Student: A methionine on a helix sits in the middle of this site, on the UPF0102 protein H0W16_04195 from Actinomycetota.

The target sequence is: MNHGERAAARHYRLRGYRIVGANVRAGGHELDLVVRRGRRLVFVEVKERARDGFGGAAGAVDREKRRRVRRAAASWMQANPESAELEIGFEVAAITDGRLERLAFDMLEE

The starting nanobody is: QVQLVESGGGLVQPGGSLRLSCAASGFFIDFYTMNWVRQPPGKGLEWVSDINMLGTTTTYADSVEGRFTIIRDNDKKMVYLQMTSLKTEDTAVYYCARGPTPRPRPPSIDELDYEGQGTQVTVSS

This is the structural model for those sequences.
């Protein structure tokens, strides 16, 4: 894991999540983090930017990357069938100047 | 946009069979429970069946259990309802509905998302 991914993993652990996957290949794409708290399972894309982060890392995960994350998540769930009973979420962990912001994105096609 | 398009309804005699289809678009069906709900003439909505995100768990209303089978194909973005041993009380407009993520209790009919026009099933001798 890179610095941004380690920072994100720590952020989720401090909020009661377990890391159930990190840098996991699924469906031909890599999932940065897969985290779980109770019945909630979240697929996390980590984006780190330097000090030019005004409008920054939060806006940096484009439509095509989000689509690939959703496809990878679907493939991961097929390999982890217990996930069929969990509440599924998608988030960007946007890191700008060491500050982490969690931004949800939905399961609609864009 | 989210779309659910139901088809496969028709007129059938008691004891007959039909297979309903629901074509989904505008969202990733893989992440949702999917449901069949029906509206008999002059009545409110009645839940029929659901299927979890992977198709590994299905549930049915008591009135249809043993006669109806819900199926999903996530790659094709399709949900089906195979109906057999049809009865006159099965007459209704049938809707495909998107459910919330799974949870300890079944969702209420008010928690389902409806987008299609439904497909009419008429069971009459």
């Amino acid at each position: 894991m890179n610095h941004g991914e380690r920072a994100a993993a720590r952020h989720y652990r401090l909020r009661g999540y377990r890391i159930v996957g990190a840098n996991v290949r699924a469906g031909g794409h890599e999932l940065d983090l897969v985290v779980r708290r109770g019945r909630r399972l979240v697929f996390v894309e980590v984006k780190e930017r330097a000090r030019d982060g005004f409008g920054g890392a939060a806006g940096a995960v484009d439509r095509e990357k989000r689509r690939r994350v959703r496809r990878a998540a679907a493939s991961w769930m097929q390999a982890n069938p217990e996930s069929a009973e969990l509440e599924i979420g998608f988030e960007v962990a946007a890191i700008t100047d060491g500050r982490l912001e969690r931004l949800a994105f939905d399961m609609l096609e864009e | 946009q989210v779309q659910l398009v139901e088809s496969g309804g028709g007129l059938v005699q008691p004891g007959g069979s039909l297979r309903l289809s629901c074509a989904a678009s505008g969202f990733f069906i893989d992440f949702y429970t999917m449901n069949w709900v029906r509206q008999p003439p002059g009545k409110g909505l009645e839940w029929v069946s659901d299927i979890n995100m992977l198709g590994t768990t299905t549930t049915y209303a008591d009135s249809v259990e043993g006669r109806f089978t819900i199926i999903r194909d996530n790659d094709k973005k399709m949900v089906y309802l195979q109906m057999t041993s049809l009865k006159t009380e099965d007459t209704a407009v049938y809707y495909c509905a998107r459910g919330p993520t799974p949870r300890p209790r079944p969702p209420s009919i008010d928690e389902l998302d409806y987008e299609g026009q439904g497909t009419q099933v008429t069971v009459s001798s």

With each chain numbered sequentially, rather than by an antibody scheme, how do the two meet?

Tutor: That methionine, target M77, lies against binder F31 and M53. The binder's first loop also runs along target M107 to E109, while its third loop reaches target R39, E85 and E87. Every structure and binding outcome here is a computer prediction, with nothing measured.

Student: Does F28Y with P104R weaken or strengthen binding to the target?

Tutor: It weakens predicted binding, so the start remains our template, the best design so far. Binder F28 rests against target R70, L108 and E109, and binder P104 against target R39. An arginine at 104 might repel R39, but this design has no reliable pose, and the effects of the substitutions can't be separated.

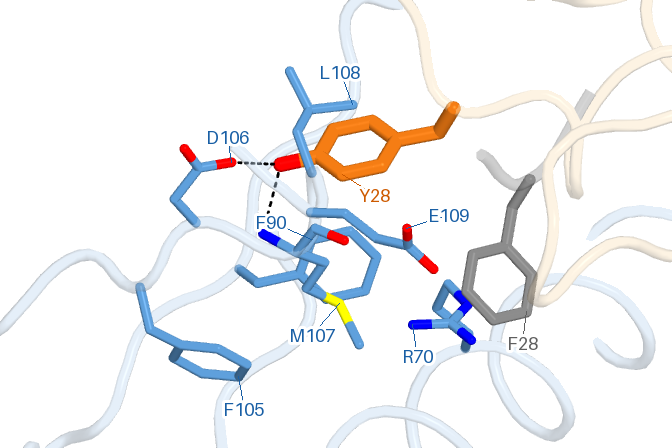
Binder F28Y near target R70, F90 and M107 to E109, with the old side chain gray, the new one orange and target residues blue. Dashes in these pictures mark polar contacts in a single prediction; the text counts only contacts that most of the models share.

Student: How does F27K change affinity?

Tutor: It probably lowers it sharply. Binder F27 makes a hydrophobic contact with target L108. The lysine design can't be placed with confidence, but a charged, flexible chain is plausibly a poor replacement for a ring against leucine, even with glutamates nearby.

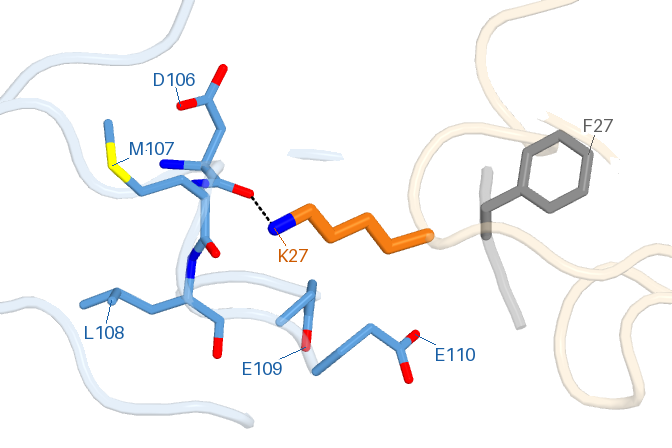
Binder F27K beside target D106 to E110.

Student: If F27R and F28M were made, would binding suffer?

Tutor: Yes, it is predicted to suffer. The pair removes both binder rings that touch target L108, including the one reaching R70. Losing those flat surfaces may loosen the loop, though no dependable pose shows what the replacements do.

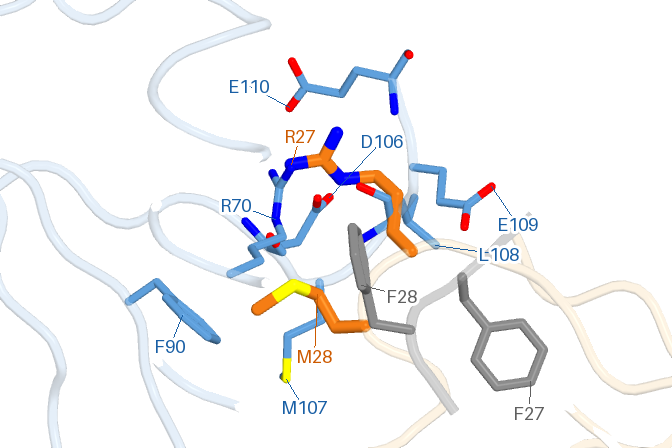
Binder F27R and F28M, overlaid on the template's pose, near target R70 and M107 to E110.

Student: Does N52S with L54Y weaken or strengthen binding?

Tutor: It weakens it in the model. Binder N52 hydrogen-bonds to target E85, and binder L54 fits against target Q78, P81 and A84. Serine may be too short for that bond, or tyrosine too bulky for that helical surface. The new arrangement is too uncertain to tell.

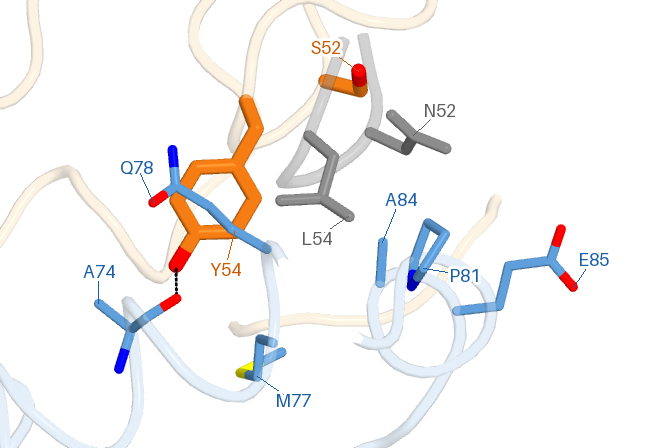
Binder N52S and L54Y near target Q78, P81, A84 and E85.

Student: What does G26R do to affinity?

Tutor: It probably leaves it about unchanged, and the template keeps glycine. Binder G26 forms a backbone-to-backbone hydrogen bond with target E109, whereas the arginine only grazes E109 and E110 despite their opposite charge. Elsewhere, binder T57 gains a hydrogen bond to target E85, which may offset the loss.

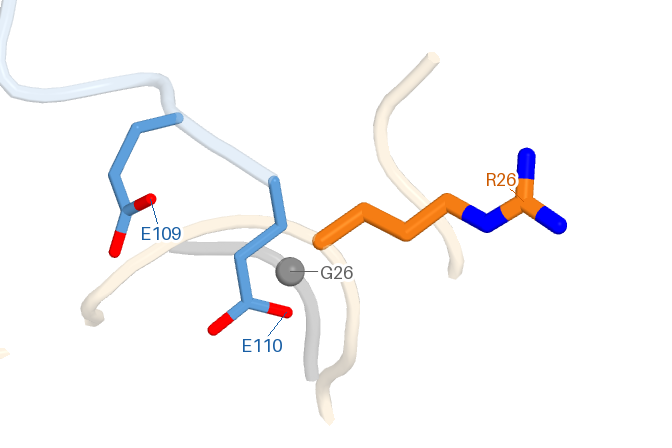
Binder G26R beside target E109 and E110.

Student: Would binding suffer with L54M and T101H?

Tutor: Yes, the prediction is weaker binding. Binder L54 sits against target Q78, P81 and A84, and binder T101 against target E87. Both compact, branched side chains give way to longer ones that may fit less well. Without a trustworthy pose, neither substitution can be singled out.

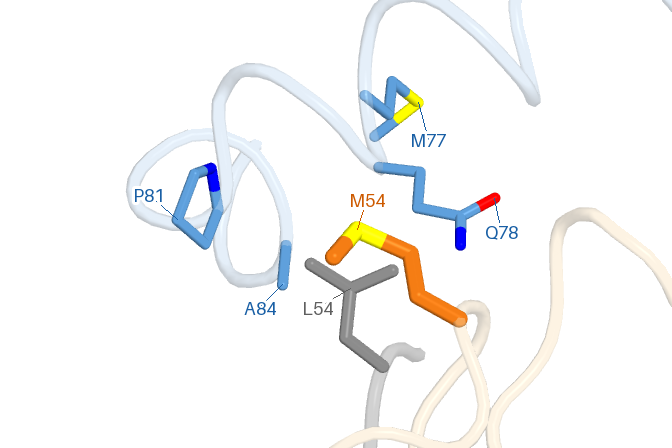
Binder L54M near target M77, Q78, P81 and A84.

Student: Do M53S and P102G together weaken or strengthen binding?

Tutor: They strengthen predicted binding, and this design becomes the template. Binder M53 lies against target M77, A84 and I88, while serine only brushes M77 and A84. At binder 102, proline's backbone bond to target R39 and its contact with E85 give way to a backbone-to-backbone bond between glycine and target L86. Binder T101 also gains packing and a hydrogen bond to the backbone of target I88. Glycine's flexibility may let the loop settle along that strand, although neither substitution is tested alone.

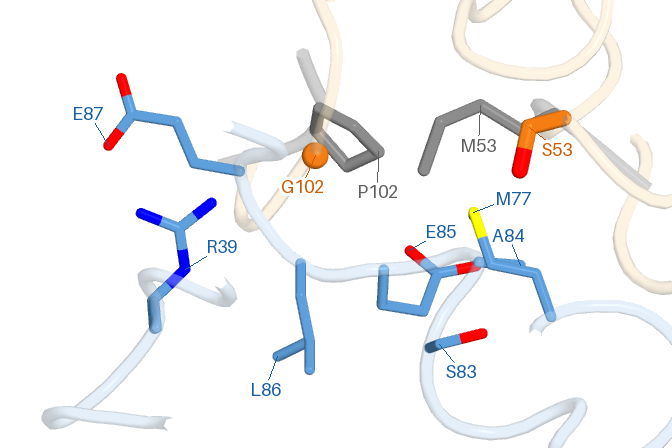
Binder M53S and P102G near target R39, M77 and A84 to E87.

Student: How does F31Q change affinity?

Tutor: It probably lowers it a great deal. In this template, binder F31 nestles among target R70, A73, A74, M77 and F90. Glutamine's placement is unresolved, but a polar amide would seem ill suited to this largely hydrophobic pocket.

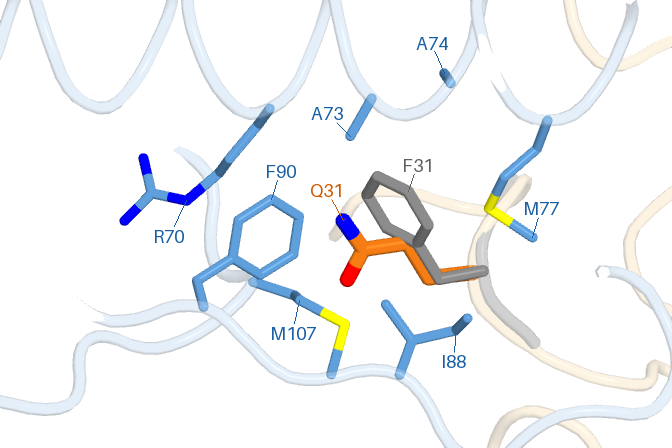
Binder F31Q, overlaid on the template's pose, among target R70, A73, A74, M77 and F90.

Student: If T56N and G102N were made, would binding suffer?

Tutor: Yes, severely, according to the prediction. Binder T56 hardly reaches target A84, whereas binder G102 bonds to the backbone of target L86. That makes G102N the likelier cause, perhaps because a side chain hinders the close approach, but the substitutions come together and yield no reliable pose.

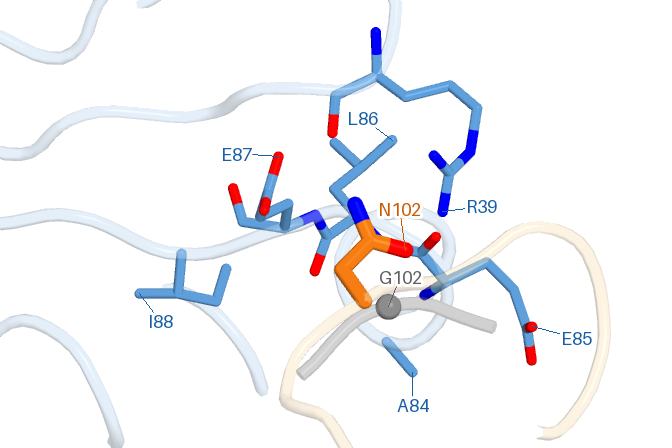
Binder G102N, overlaid on the template's pose, near target R39 and A84 to I88.

Student: Does S53M with L54I weaken or strengthen binding?

Tutor: It strengthens modelled binding, so both join G102 in the template. Methionine at binder 53 restores the packing against target M77, A84 and I88 that serine lacks. Isoleucine at 54 keeps leucine's contacts with target M77, Q78, P81 and A84. Binder F27 and Y32 also regain contact with target L108 and M107, respectively. Fuller hydrophobic coverage is a plausible reason, though isoleucine's own share is unknown.

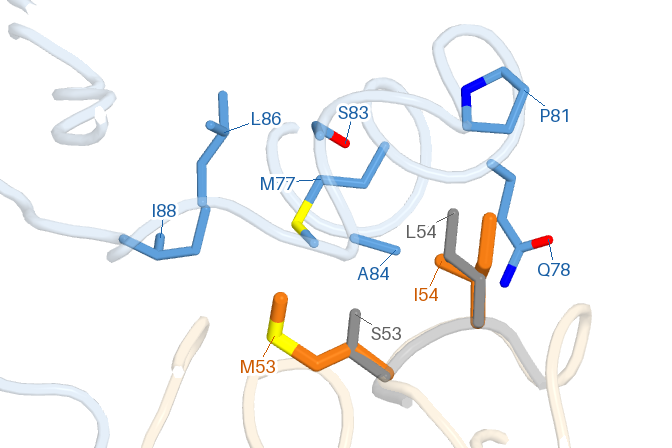
Binder S53M and L54I near target M77, Q78, P81, A84 and I88.

Student: How do M53F and G102Y change affinity?

Tutor: They probably lower it steeply. Binder M53 covers target M77, A84 and I88, and in this template the backbone of binder G102 bonds to target R39. Either new ring could crowd its neighbours, and the model settles on no clear arrangement that would say which.

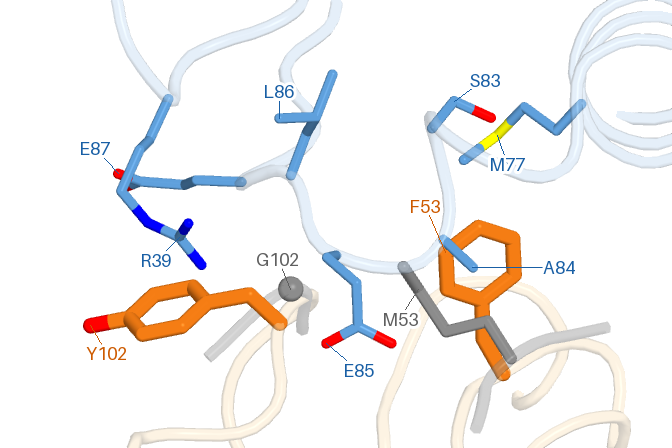
Binder M53F and G102Y near target R39, M77 and S83 to E87.

Student: Would F31W make binding suffer?

Tutor: Yes, a large loss is predicted. Binder F31 now touches target I88 and M107 as well as R70, A73, A74, M77 and F90. Tryptophan gives no dependable pose, but since both it and glutamine fare badly, the pocket seems to select for size and shape as well as hydrophobicity.

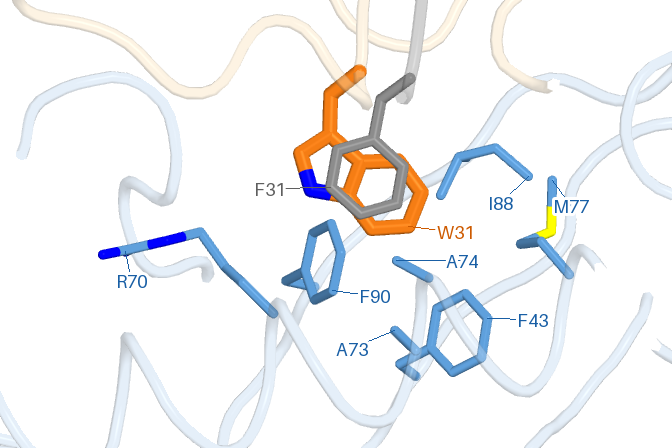
Binder F31W among target F43, R70, A73, A74, M77, I88 and F90.

Student: Does G26K weaken or strengthen binding?

Tutor: It weakens computed binding. Binder G26's backbone bond to target E109 disappears, and lysine only skims target L108 and E109. Arginine also loses that bond in the starting background, yet holds level, perhaps through its gain elsewhere. Neither positive side chain forms a salt bridge here.

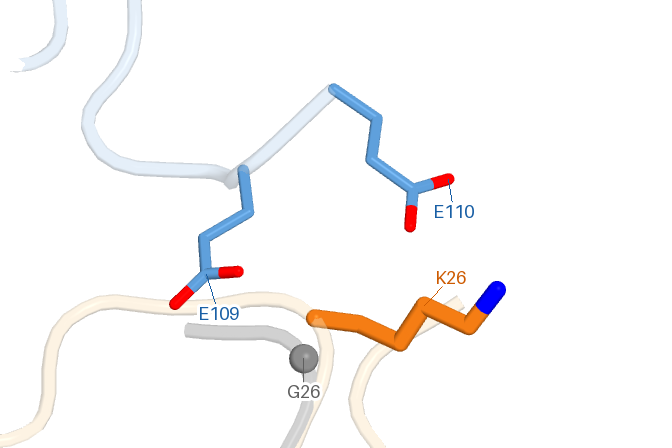
Binder G26K beside target E109 and E110.

Student: How does M53F alone change affinity?

Tutor: It probably leaves it much the same, so the template keeps methionine. Phenylalanine covers the same target residues, M77, A84 and I88. Binder G102 gains a backbone bond with target I88, and binder P104 meets target E85 and L86. Meanwhile, binder G26 and F28 lose their backbone bonds to the target, and F27 leaves target L108. These shifts may cancel out. Since this ring is tolerated, the earlier loss with M53F and G102Y points toward G102Y.

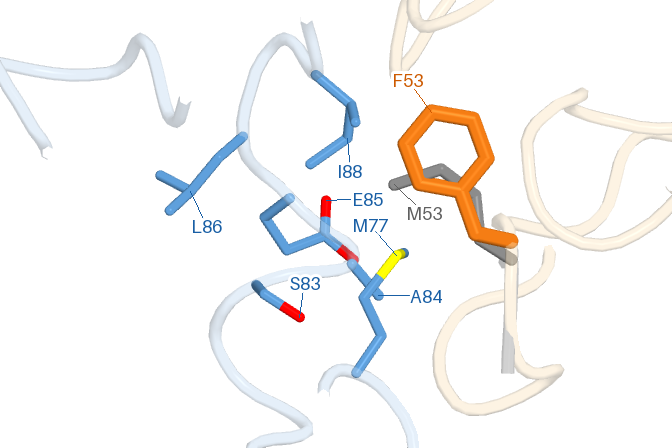
Binder M53F near target M77, A84, L86 and I88.

Student: If G102Y and R105H were made, would binding suffer?

Tutor: Yes, it is expected to suffer greatly. Binder G102 has its backbone bond to target R39, while binder R105 has no lasting target contact. The new pose is uncertain, but every design that replaces G102 falls far behind, suggesting that the loop needs glycine's small size or backbone freedom.

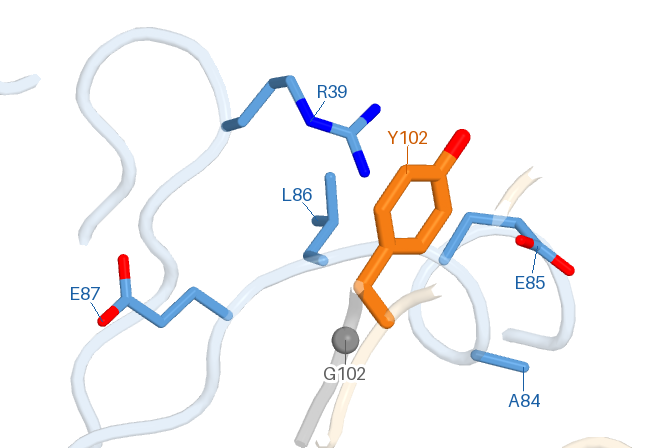
Binder G102Y, overlaid on the template's pose, near target R39 and A84 to E87.

Student: Does F28Y alone weaken or strengthen binding?

Tutor: It strengthens predicted binding and enters the template. Tyrosine keeps phenylalanine's contacts with target R70, L108 and E109 and its backbone bond with M107. Binder G26 gains a further hydrogen bond to target E109, and binder P104 meets target E85. A hydroxyl may suit these charged surroundings, though the ring's unchanged contacts don't explain the gain. The earlier loss with F28Y and P104R may therefore come from P104R, allowing for the different template.

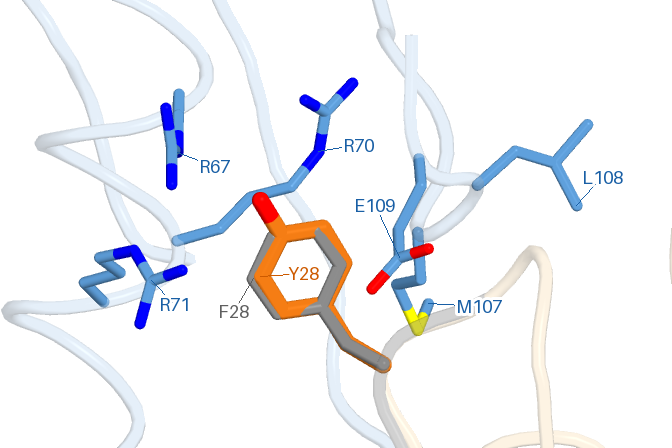
Binder F28Y near target R67, R70, R71 and M107 to E109.

Student: Which design is best overall?

Tutor: The one carrying F28Y, L54I and P102G, with methionine back at 53. It is predicted to bind far better than the start.

Its sequence is: QVQLVESGGGLVQPGGSLRLSCAASGFYIDFYTMNWVRQPPGKGLEWVSDINMIGTTTTYADSVEGRFTIIRDNDKKMVYLQMTSLKTEDTAVYYCARGPTGRPRPPSIDELDYEGQGTQVTVSS

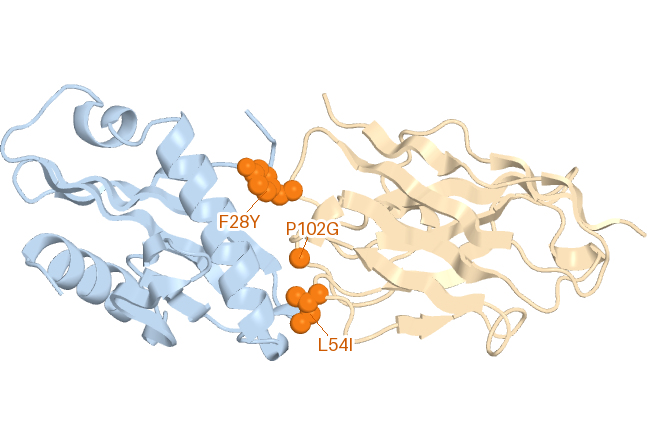
The whole final complex, with the target pale blue, the binder pale orange and the side chains that differ from the start as orange spheres.

Student: So what does this target want from a binder?

Tutor: The predictions favor a hydrophobic centre around target M77. That means phenylalanine at binder 31, methionine at 53 with phenylalanine about as good, and a branched aliphatic residue such as isoleucine at 54. Along target M107 to E109, they favor glycine at binder 26, phenylalanine at 27 and tyrosine at 28, combining ring packing with backbone hydrogen bonds. In the third loop, the best designs have glycine at 102 and retain proline at 104.

They argue against glutamine or tryptophan at binder 31 and, on the evidence of paired substitutions, asparagine or tyrosine at 102. Although the site has several glutamates, no design adding positive charge at binder 26, 27 or 104 improves predicted binding.